The target is an ATP-cone domain-containing protein from unclassified Candidatus Saccharibacteria: MNMGGPITHVVKNSHHRHPEPFDREKLHKSIVAACLSSGAPAGHAESMARRVVGEVEAWVESRPEVTSNDIRRVASQGLRTYHPDASFLYEHHRSTL

The starting antibody Fv is: VH: QVQLQESGPGLVKPSETLSLTCTVSGFSVRVAFLHWVRQAPGKGLEWLGVIDNDGSTDYNTPFTSRLTISVDTSKNQFSLKLSSVTAADTAVYYCARERWGVLDHWGQGTLVTVSS VL: EIVLTQSPDFQSVTPKEKVTITCRASQSVGSALHWYQQKPDQSPKLLIKHVSQLVSGIPSRFSGSGSGTDFTLTINSLEAEDAATYYCQQLFYEPLTFGQGTKLEIK

Predicted structure:
Amino acid sequence: MNMGGPITHVVKNSHHRHPEPFDREKLHKSIVAACLSSGAPAGHAESMARRVVGEVEAWVESRPEVTSNDIRRVASQGLRTYHPDASFLYEHHRSTL
Amino acid sequence: QVQLQESGPGLVKPSETLSLTCTVSGFSVRVAFLHWVRQAPGKGLEWLGVIDNDGSTDYNTPFTSRLTISVDTSKNQFSLKLSSVTAADTAVYYCARERWGVLDHWGQGTLVTVSS
Amino acid sequence: EIVLTQSPDFQSVTPKEKVTITCRASQSVGSALHWYQQKPDQSPKLLIKHVSQLVSGIPSRFSGSGSGTDFTLTINSLEAEDAATYYCQQLFYEPLTFGQGTKLEIK
């Protein structure tokens, strides 16, 4: 439940796609997947993903548009603090944004 | 200048509900993880629970049936309700902001005494 | 739930001495271990985050070390204002837990 603020749109890499509203669940799932693939316990993966998503949301709050590469960069930087291997996998997987 | 300030009644009768509000400035409750922690007189810190930026909550096990944490984004506040209190709930109550698993800013704390 | 056990519970110390406080986790918390200082009648204050990262404005006589399950807070020349209770904390796994605290007093 994210209440009230302006909706940030994500500009995709492909010119065939229109900007989309920022989708926190999509980001959350991609971070969890990266963490699990790197061997993190499930409970820790969920905790890290919640924190990464929260940081990305704080970063996008006042920005009407960002690129999916911006999202990936901010998310991977935050995740690197906790789990460098998960950050590397996340940064190099493009199927989740 | 991140600031948090607890407010609410300092005295609550047994069996009633303890209700506190944390007023936040310098950041938005919409994008923050917000915790309640308490400390009984002369005792250590006890974590009560957290509300995340999407409104999801997680409560410490002893409190799951009695504790409610909620947020009011229009007032930039979040609150705590603890039902069916006893003298064991007498404590200083703190609200705190979390970044990356650390509680980097705390309110000044408010003493709540449970007494007939 | 991860239990954090601090040692010692209490220590009476002389100014300018080196003080070491330990925190042992019941299972690995990686580098997600943090330290707080609480002076009498005050709220806790974050000193060190992620094992060894000193928070801005905290004196350099404070340092942290460790990994996994064993962590140490060091004060490298105790000053009178360092008399306080010190807590370690983790949120590697929910629920968030604190150590029981270590109280330092000045002799």
């Amino acid at each position: 439940m994210n209440m009230g603020g302006p909706i940030t749109h994500v500009v995709k890499n492909s010119h065939h796609r229109h900007p989309e509203p920022f989708d926190r669940e999509k980001l959350h799932k991609s971070i969890v997947a990266a963490c699990l693939s790197s061997g993190a316990p499930a409970g820790h993966a969920e905790s890290m993903a919640r924190r990464v998503v929260g940081e990305v949301e704080a970063w996008v709050e006042s920005r009407p548009e960002v690129t999916s590469n911006d999202i990936r960069r901010v998310a991977s930087q935050g995740l690197r603090t906790y789990h460098p291997d998960a950050s590397f996998l996340y940064e190099h997987h493009r199927s989740t944004l | 200048q991140v600031q948090l300030q607890e407010s609410g009644p300092g005295l609550v009768k047994p069996s009633e509900t303890l209700s506190l509000t944390c007023t936040v400035s310098g950041f938005s409750v919409r994008v923050a993880f917000l915790h309640w922690v308490r400390q009984a007189p002369g005792k250590g810190l006890e974590w009560l629970g957290v509300i995340d930026n999407d409104g999801s909550t997680d409560y410490n096990t002893p409190f799951t049936s009695r504790l409610t944490i909620s947020v009011d984004t229009s007032k930039n506040q979040f609150s705590l309700k603890l039902s069916s209190v006893t003298a064991a709930d007498t404590a200083v109550y703190y609200c705190a902001r979390e970044r990356w698993g650390v509680l980097d800013h705390w309110g000044q704390g408010t003493l709540v005494t449970v007494s007939s | 739930e991860i239990v954090l056990t601090q040692s010692p519970d209490f220590q009476s110390v002389t100014p300018k001495e080196k003080v070491t406080i330990t925190c042992r986790a019941s299972q690995s918390v990686g580098s997600a271990l943090h330290w707080y200082q609480q002076k009498p009648d005050q709220s806790p204050k974050l000193l060190i985050k992620h094992v060894s990262q000193l928070v801005s404005g905290i004196p350099s006589r404070f340092s942290g070390s460790g990994s996994g399950t064993d962590f140490t807070l060091t004060i490298n020349s105790l000053e009178a204002e360092d008399a306080a209770t010190y807590y370690c904390q983790q949120l590697f796994y929910e629920p968030l837990t604190f150590g029981q605290g270590t109280k330092l007093e000045i002799k």

The site is mostly helical. Target R50 and R51 form a basic patch, E55, E57 and E61 an acidic stretch, and G54, A58, G78 and Y82 offer packing surface. The heavy chain covers most of this, while the light chain reaches target H44, T81 and the basic patch. Numbering runs sequentially along each chain, without an antibody scheme. All structures and outcomes here are computed predictions, and none comes from the bench.

## Mutant 1: heavy-chain V102→T, light-chain F92→Y

This pair is predicted to be tolerated, leaving the starting design as the running best. Heavy-chain position 102 has no persistent target contact with either residue. Light-chain Y92 keeps the packing and backbone hydrogen bond to target H44, as expected when a ring merely gains a hydroxyl. Light-chain Y93 loses contact with target P41 and H44 at no apparent cost.

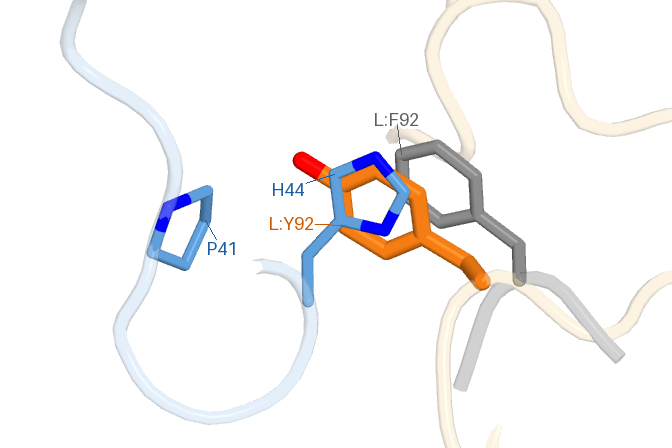
Light-chain F92→Y near target P41 and H44, with the old side chain gray, the new one orange and target residues blue. These views use one predicted model apiece and draw its polar contacts as dashes; only those that persist from model to model count as bonds in the text.

## Mutant 2: heavy-chain E98→N and G101→I

The prediction is severely damaging. Heavy-chain E98 normally forms a salt bridge with target R51, and heavy-chain G101 a backbone hydrogen bond with target Y82. The mutant cannot be placed reliably, so lost charge and added bulk both remain possible causes.

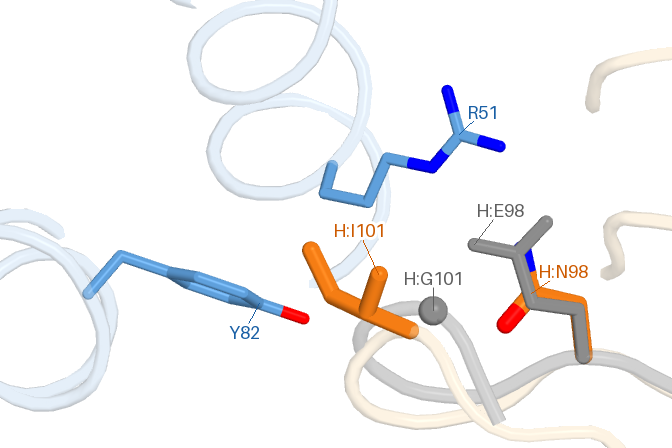
Heavy-chain E98→N and G101→I, overlaid on the earlier design's pose, with target R51 and Y82.

## Mutant 3: heavy-chain R30→L and R99→H

These substitutions are predicted to be damaging. The original arginines pair with target E61 and E55 respectively, and heavy-chain R30 also rests against target M3. No dependable pose emerges, but removing positive charge opposite an acidic stretch is a plausible reason.

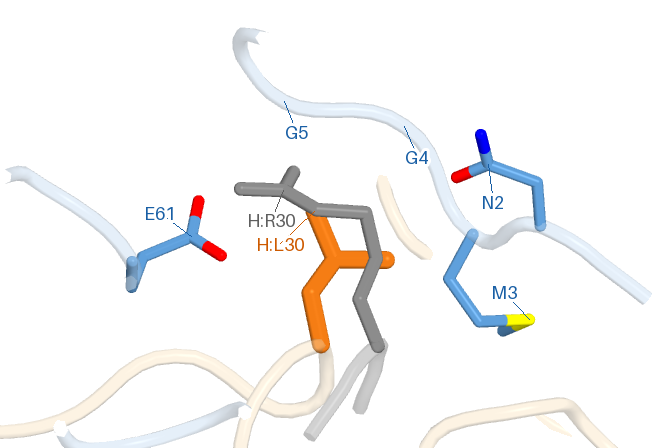
Heavy-chain R30→L with target M3, G4 and E61.

## Mutant 4: heavy-chain D52→Y and S56→I

This mutant is predicted to be strongly advantageous and becomes the running best. Heavy-chain position 52 trades a salt bridge to target R50 for packing against R50 and R51, plus a hydrogen bond to R51. Heavy-chain I56 grazes target R50, where serine had no lasting contact.

Arginine has a long stem and a flat charged head, both good partners for an aromatic ring. That may outweigh the losses, which include target R50's contacts with heavy-chain F33 and light-chain E94, though the credit belongs to the pair.

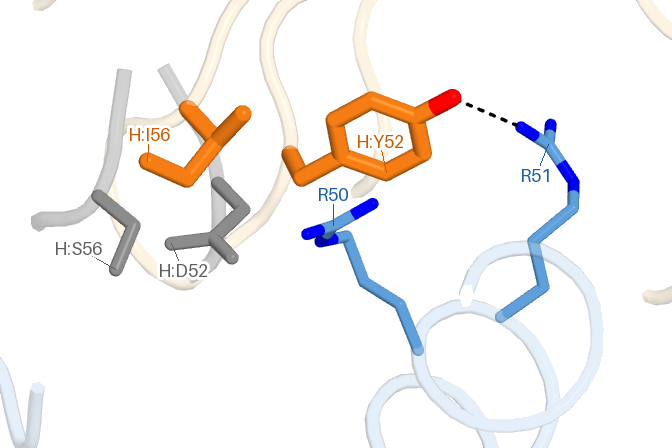
Heavy-chain D52→Y and S56→I beside target R50 and R51.

## Mutant 5: heavy-chain V31→M, light-chain L91→A

Predicted to be advantageous, both substitutions are carried forward. Methionine lies against target A58 and E61, as valine does in the preceding design. Alanine gives up leucine's packing on target R51 and only brushes Y82. Elsewhere, heavy-chain I56 settles against target R50, and light-chain S31 gains a backbone-to-backbone hydrogen bond with target T81, while heavy-chain R30 loses its salt bridge. The benefit may come from a small resettling of the interface.

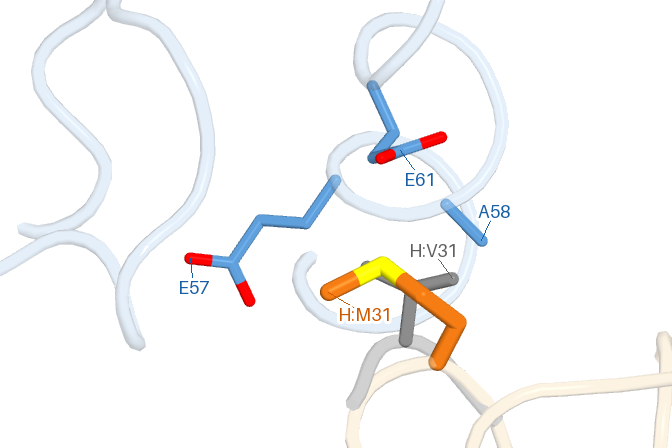
Heavy-chain V31→M with target E57, A58 and E61.

## Mutant 6: heavy-chain F33→Q and Y52→E

Together these are predicted to be highly damaging. In the running best, the phenylalanine covers target R51 and G54, and the tyrosine covers R50 and R51. Their polar replacements give no trustworthy pose, suggesting that complementary charge cannot make up for losing both rings.

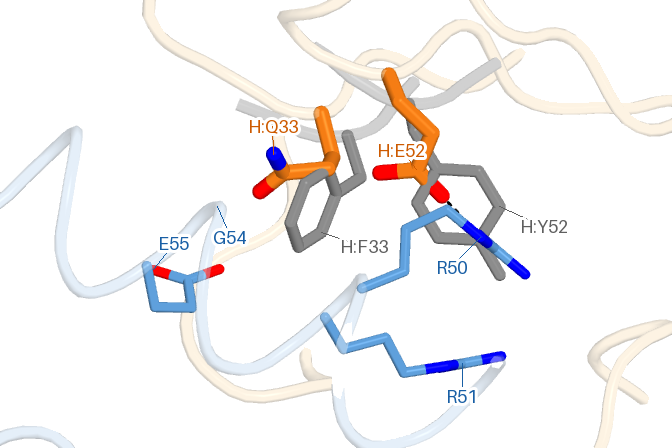
Heavy-chain F33→Q and Y52→E with target R50, R51, G54 and E55.

## Mutant 7: heavy-chain R30→L and F33→L

The two leucines are predicted to be very damaging. Heavy-chain L30 loses arginine's packing and hydrogen bond to target M3. Heavy-chain L33 still meets target R51 and G54, though it lacks a flat aromatic face. The salt bridge from heavy-chain R99 to target E55 also disappears, so the harm may extend beyond the substituted positions.

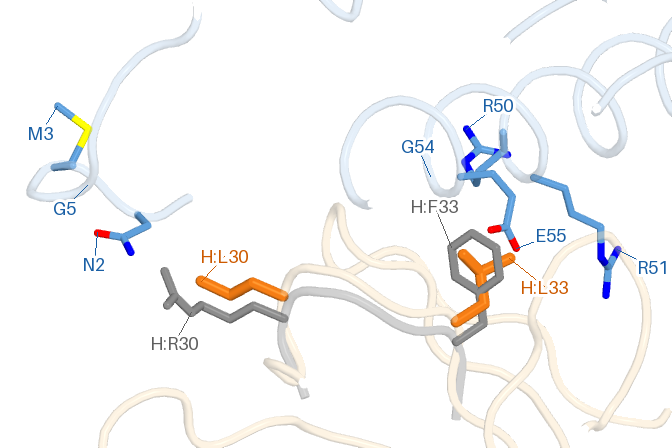
Heavy-chain R30→L and F33→L with target M3, R51, G54 and E55.

## Mutant 8: heavy-chain F33→Y and Y52→F

This exchange is predicted to be severely damaging. Both rings keep their packing partners. Heavy-chain F52 loses the hydrogen bond to target R51, while heavy-chain Y33 gains hydrogen bonds to the backbone of target R50 and G54. Hydroxyl placement seems to matter, but these contacts do not explain so large a drop.

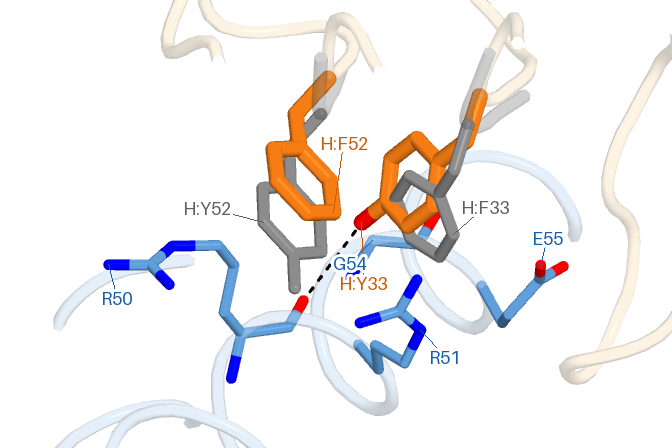
Heavy-chain F33→Y and Y52→F beside target R50, R51 and G54.

## Mutant 9: heavy-chain E98→D and R99→D

The outcome is predicted to be strongly damaging. The original residues form salt bridges with target R51 and E55 respectively, and the mutant's placement is uncertain. Heavy-chain D98 may be too short for its partner, while heavy-chain D99 would set one acid against another.

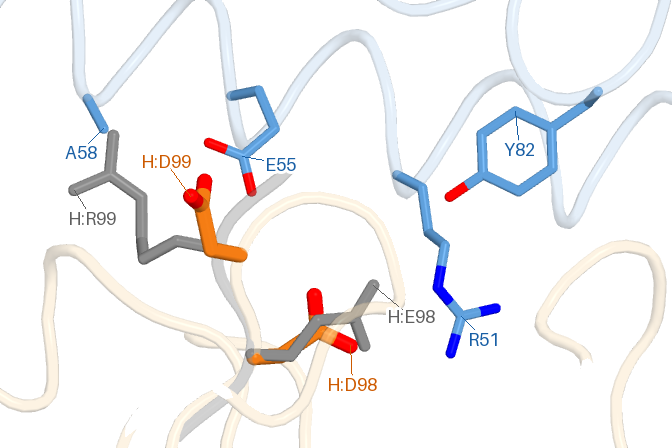
Heavy-chain E98→D and R99→D, overlaid on the earlier design's pose, with target R51 and E55.

## Mutant 10: heavy-chain F33→L and E98→Q

This combination is predicted to be highly damaging. Leucine keeps contact with target R51 and G54, but glutamine hydrogen-bonds to target E55 and Y82 in place of the salt bridge to R51. Heavy-chain Y52 also loses its hydrogen bond, and heavy-chain R99 its salt bridge. The new neutral contacts apparently cannot replace that network.

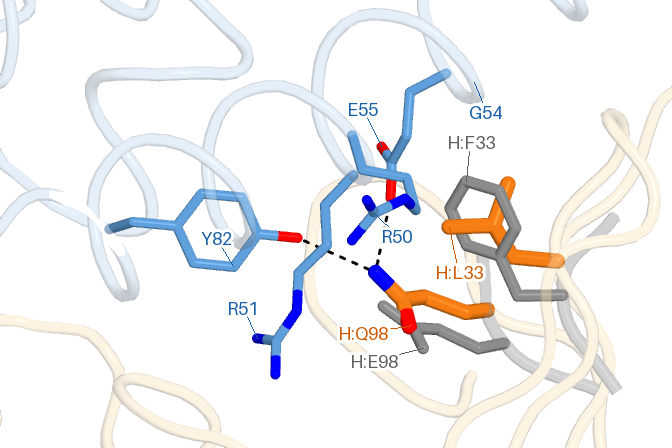
Heavy-chain F33→L and E98→Q with target R51, G54, E55 and Y82.

## Mutant 11: heavy-chain Y52→D and I56→S

Restoring these starting residues is predicted to be very damaging. Aspartate regains its salt bridge to target R50, but packing from both positions goes, as does the bridge from heavy-chain D54 to that arginine. This supports the inference from mutant 4 that packing serves this spot better than another acid.

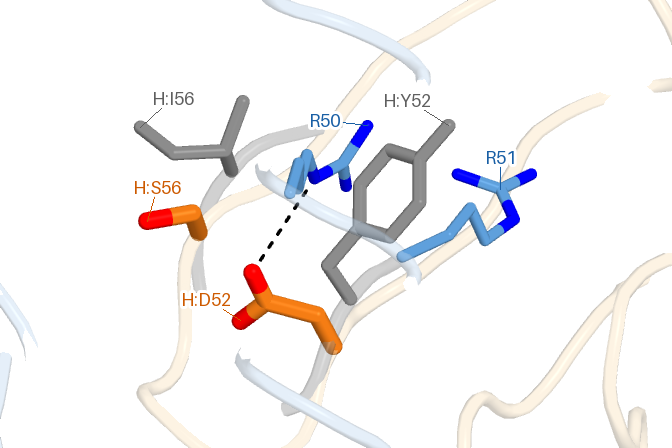
Heavy-chain Y52→D and I56→S with target R50 and R51.

## Mutant 12: heavy-chain D54→W, light-chain S31→G

Here the prediction is severely damaging. In the running best, heavy-chain D54 bridges target R24 and R50, and light-chain S31 packs and hydrogen-bonds with target T81. The mutant has no reliable pose. Exchanging a small acid for a bulky ring could be responsible, as could a light-chain loop loosened by glycine.

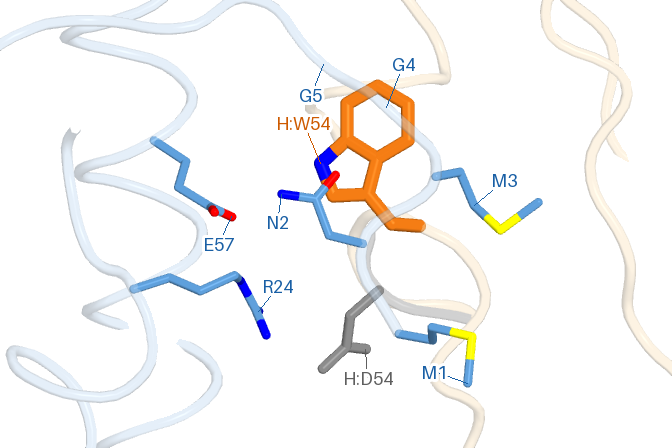
Heavy-chain D54→W with target M3, R24 and E57.

## Mutant 13: heavy-chain W100→R, light-chain Y93→L

The pair is predicted to be tolerated, and the running best stays unchanged. Tryptophan's packing against target E55, V74 and G78 gives way to a salt bridge with E55, while leucine maintains contact with target H44 and adds G43. Heavy-chain R30 regains its bridge to target E61, but heavy-chain Y52 lets go of target R51. Gains and losses seem to cancel.

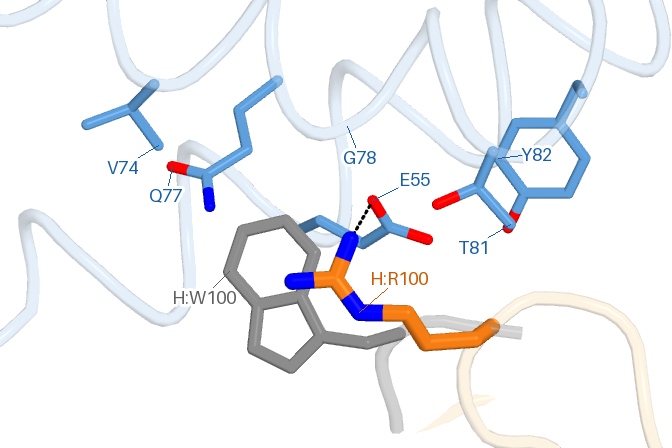
Heavy-chain W100→R with target E55, V74, G78 and Y82.

## Mutant 14: heavy-chain H35→K and N53→R

Adding these charges is predicted to be strongly damaging. Arginine replaces a hydrogen bond to target E57 with salt bridges to E57 and E61. Lysine, however, puts positive charge beside target R51, which histidine only grazes, and heavy-chain Y52 loses its hydrogen bond there. Repulsion may outweigh the new bridges, although neither substitution is tested alone.

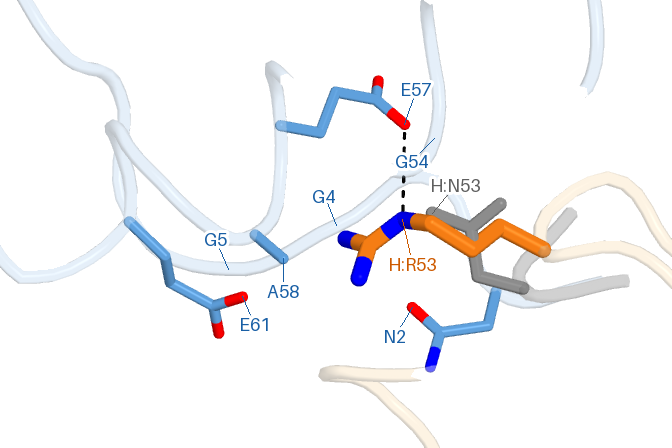
Heavy-chain N53→R with target G54, E57 and E61.

## Mutant 15: heavy-chain G101→S, light-chain Y93→G

These substitutions are predicted to be advantageous and join the running best. Serine rests against target Y82, which glycine hardly reaches. Light-chain position 93 gives up its contact with target H44, and light-chain S31 adds a hydrogen bond to the backbone of target T81. A closer fit around that helix is a reasonable explanation, and either substitution could contribute.

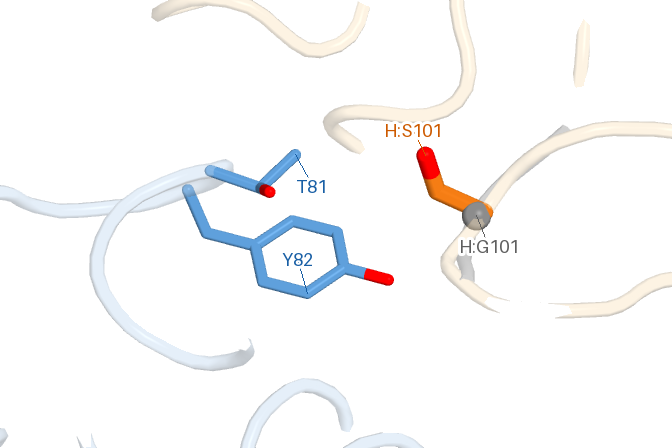
Heavy-chain G101→S beside target T81 and Y82.

## Mutant 16: heavy-chain W100→R, light-chain A91→Y

This mutant is predicted to be highly damaging. It removes tryptophan's packing on target E55, V74 and G78, adds a large ring where alanine skims target R51 and Y82, and yields no dependable pose. Since mutant 13 tolerates the same arginine, crowding by the tyrosine is the likelier cause, though the background has also changed.

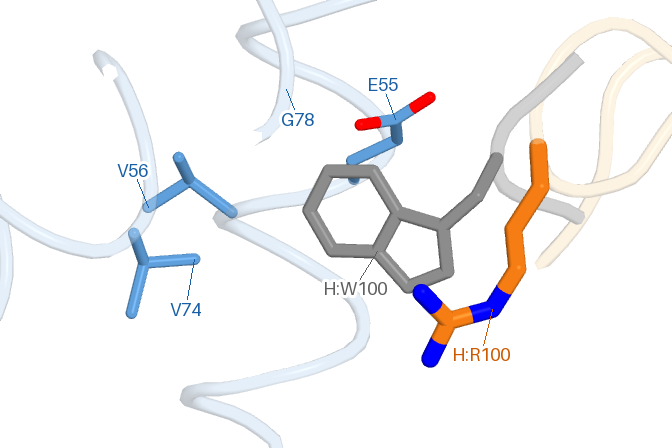
Heavy-chain W100→R with target E55, V56, V74 and G78.

## The design and its interface

The overall best is mutant 15, predicted to be far better than the start. It carries heavy-chain V31→M, D52→Y, S56→I and G101→S, with light-chain L91→A and Y93→G: VH: QVQLQESGPGLVKPSETLSLTCTVSGFSVRMAFLHWVRQAPGKGLEWLGVIYNDGITDYNTPFTSRLTISVDTSKNQFSLKLSSVTAADTAVYYCARERWSVLDHWGQGTLVTVSS VL: EIVLTQSPDFQSVTPKEKVTITCRASQSVGSALHWYQQKPDQSPKLLIKHVSQLVSGIPSRFSGSGSGTDFTLTINSLEAEDAATYYCQQAFGEPLTFGQGTKLEIK

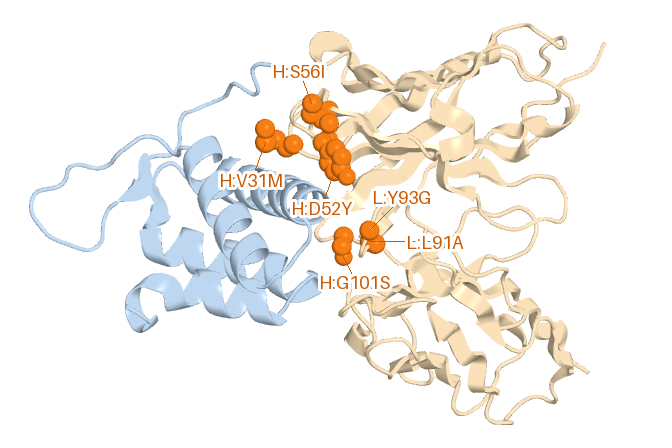
The whole final complex, with the target pale blue, the binder pale orange and side chains that differ from the start as orange spheres.

Because substitutions come in pairs, preferences at single positions remain inferences. The predictions favor surrounding target R50 and R51 with both packing and charge: aromatic heavy-chain F33 and Y52, aliphatic heavy-chain I56, and acids at heavy-chain 54 and 98 and light-chain 94. Along the target's acidic stretch, they favor positive heavy-chain R99, hydrogen-bonding heavy-chain N53 and nonpolar heavy-chain M31, with heavy-chain R30 reaching the target's N-terminal loop.

Near target Y82, small residues at heavy-chain 101 and light-chain 91 fare best. Light-chain 93 is permissive, and heavy-chain 100 accepts arginine in place of tryptophan in one setting. The predictions argue against altering the two rings over target R51, placing positive charge beside it, stripping the salt bridges from heavy-chain 54, 98 and 99, or adding bulk near target Y82.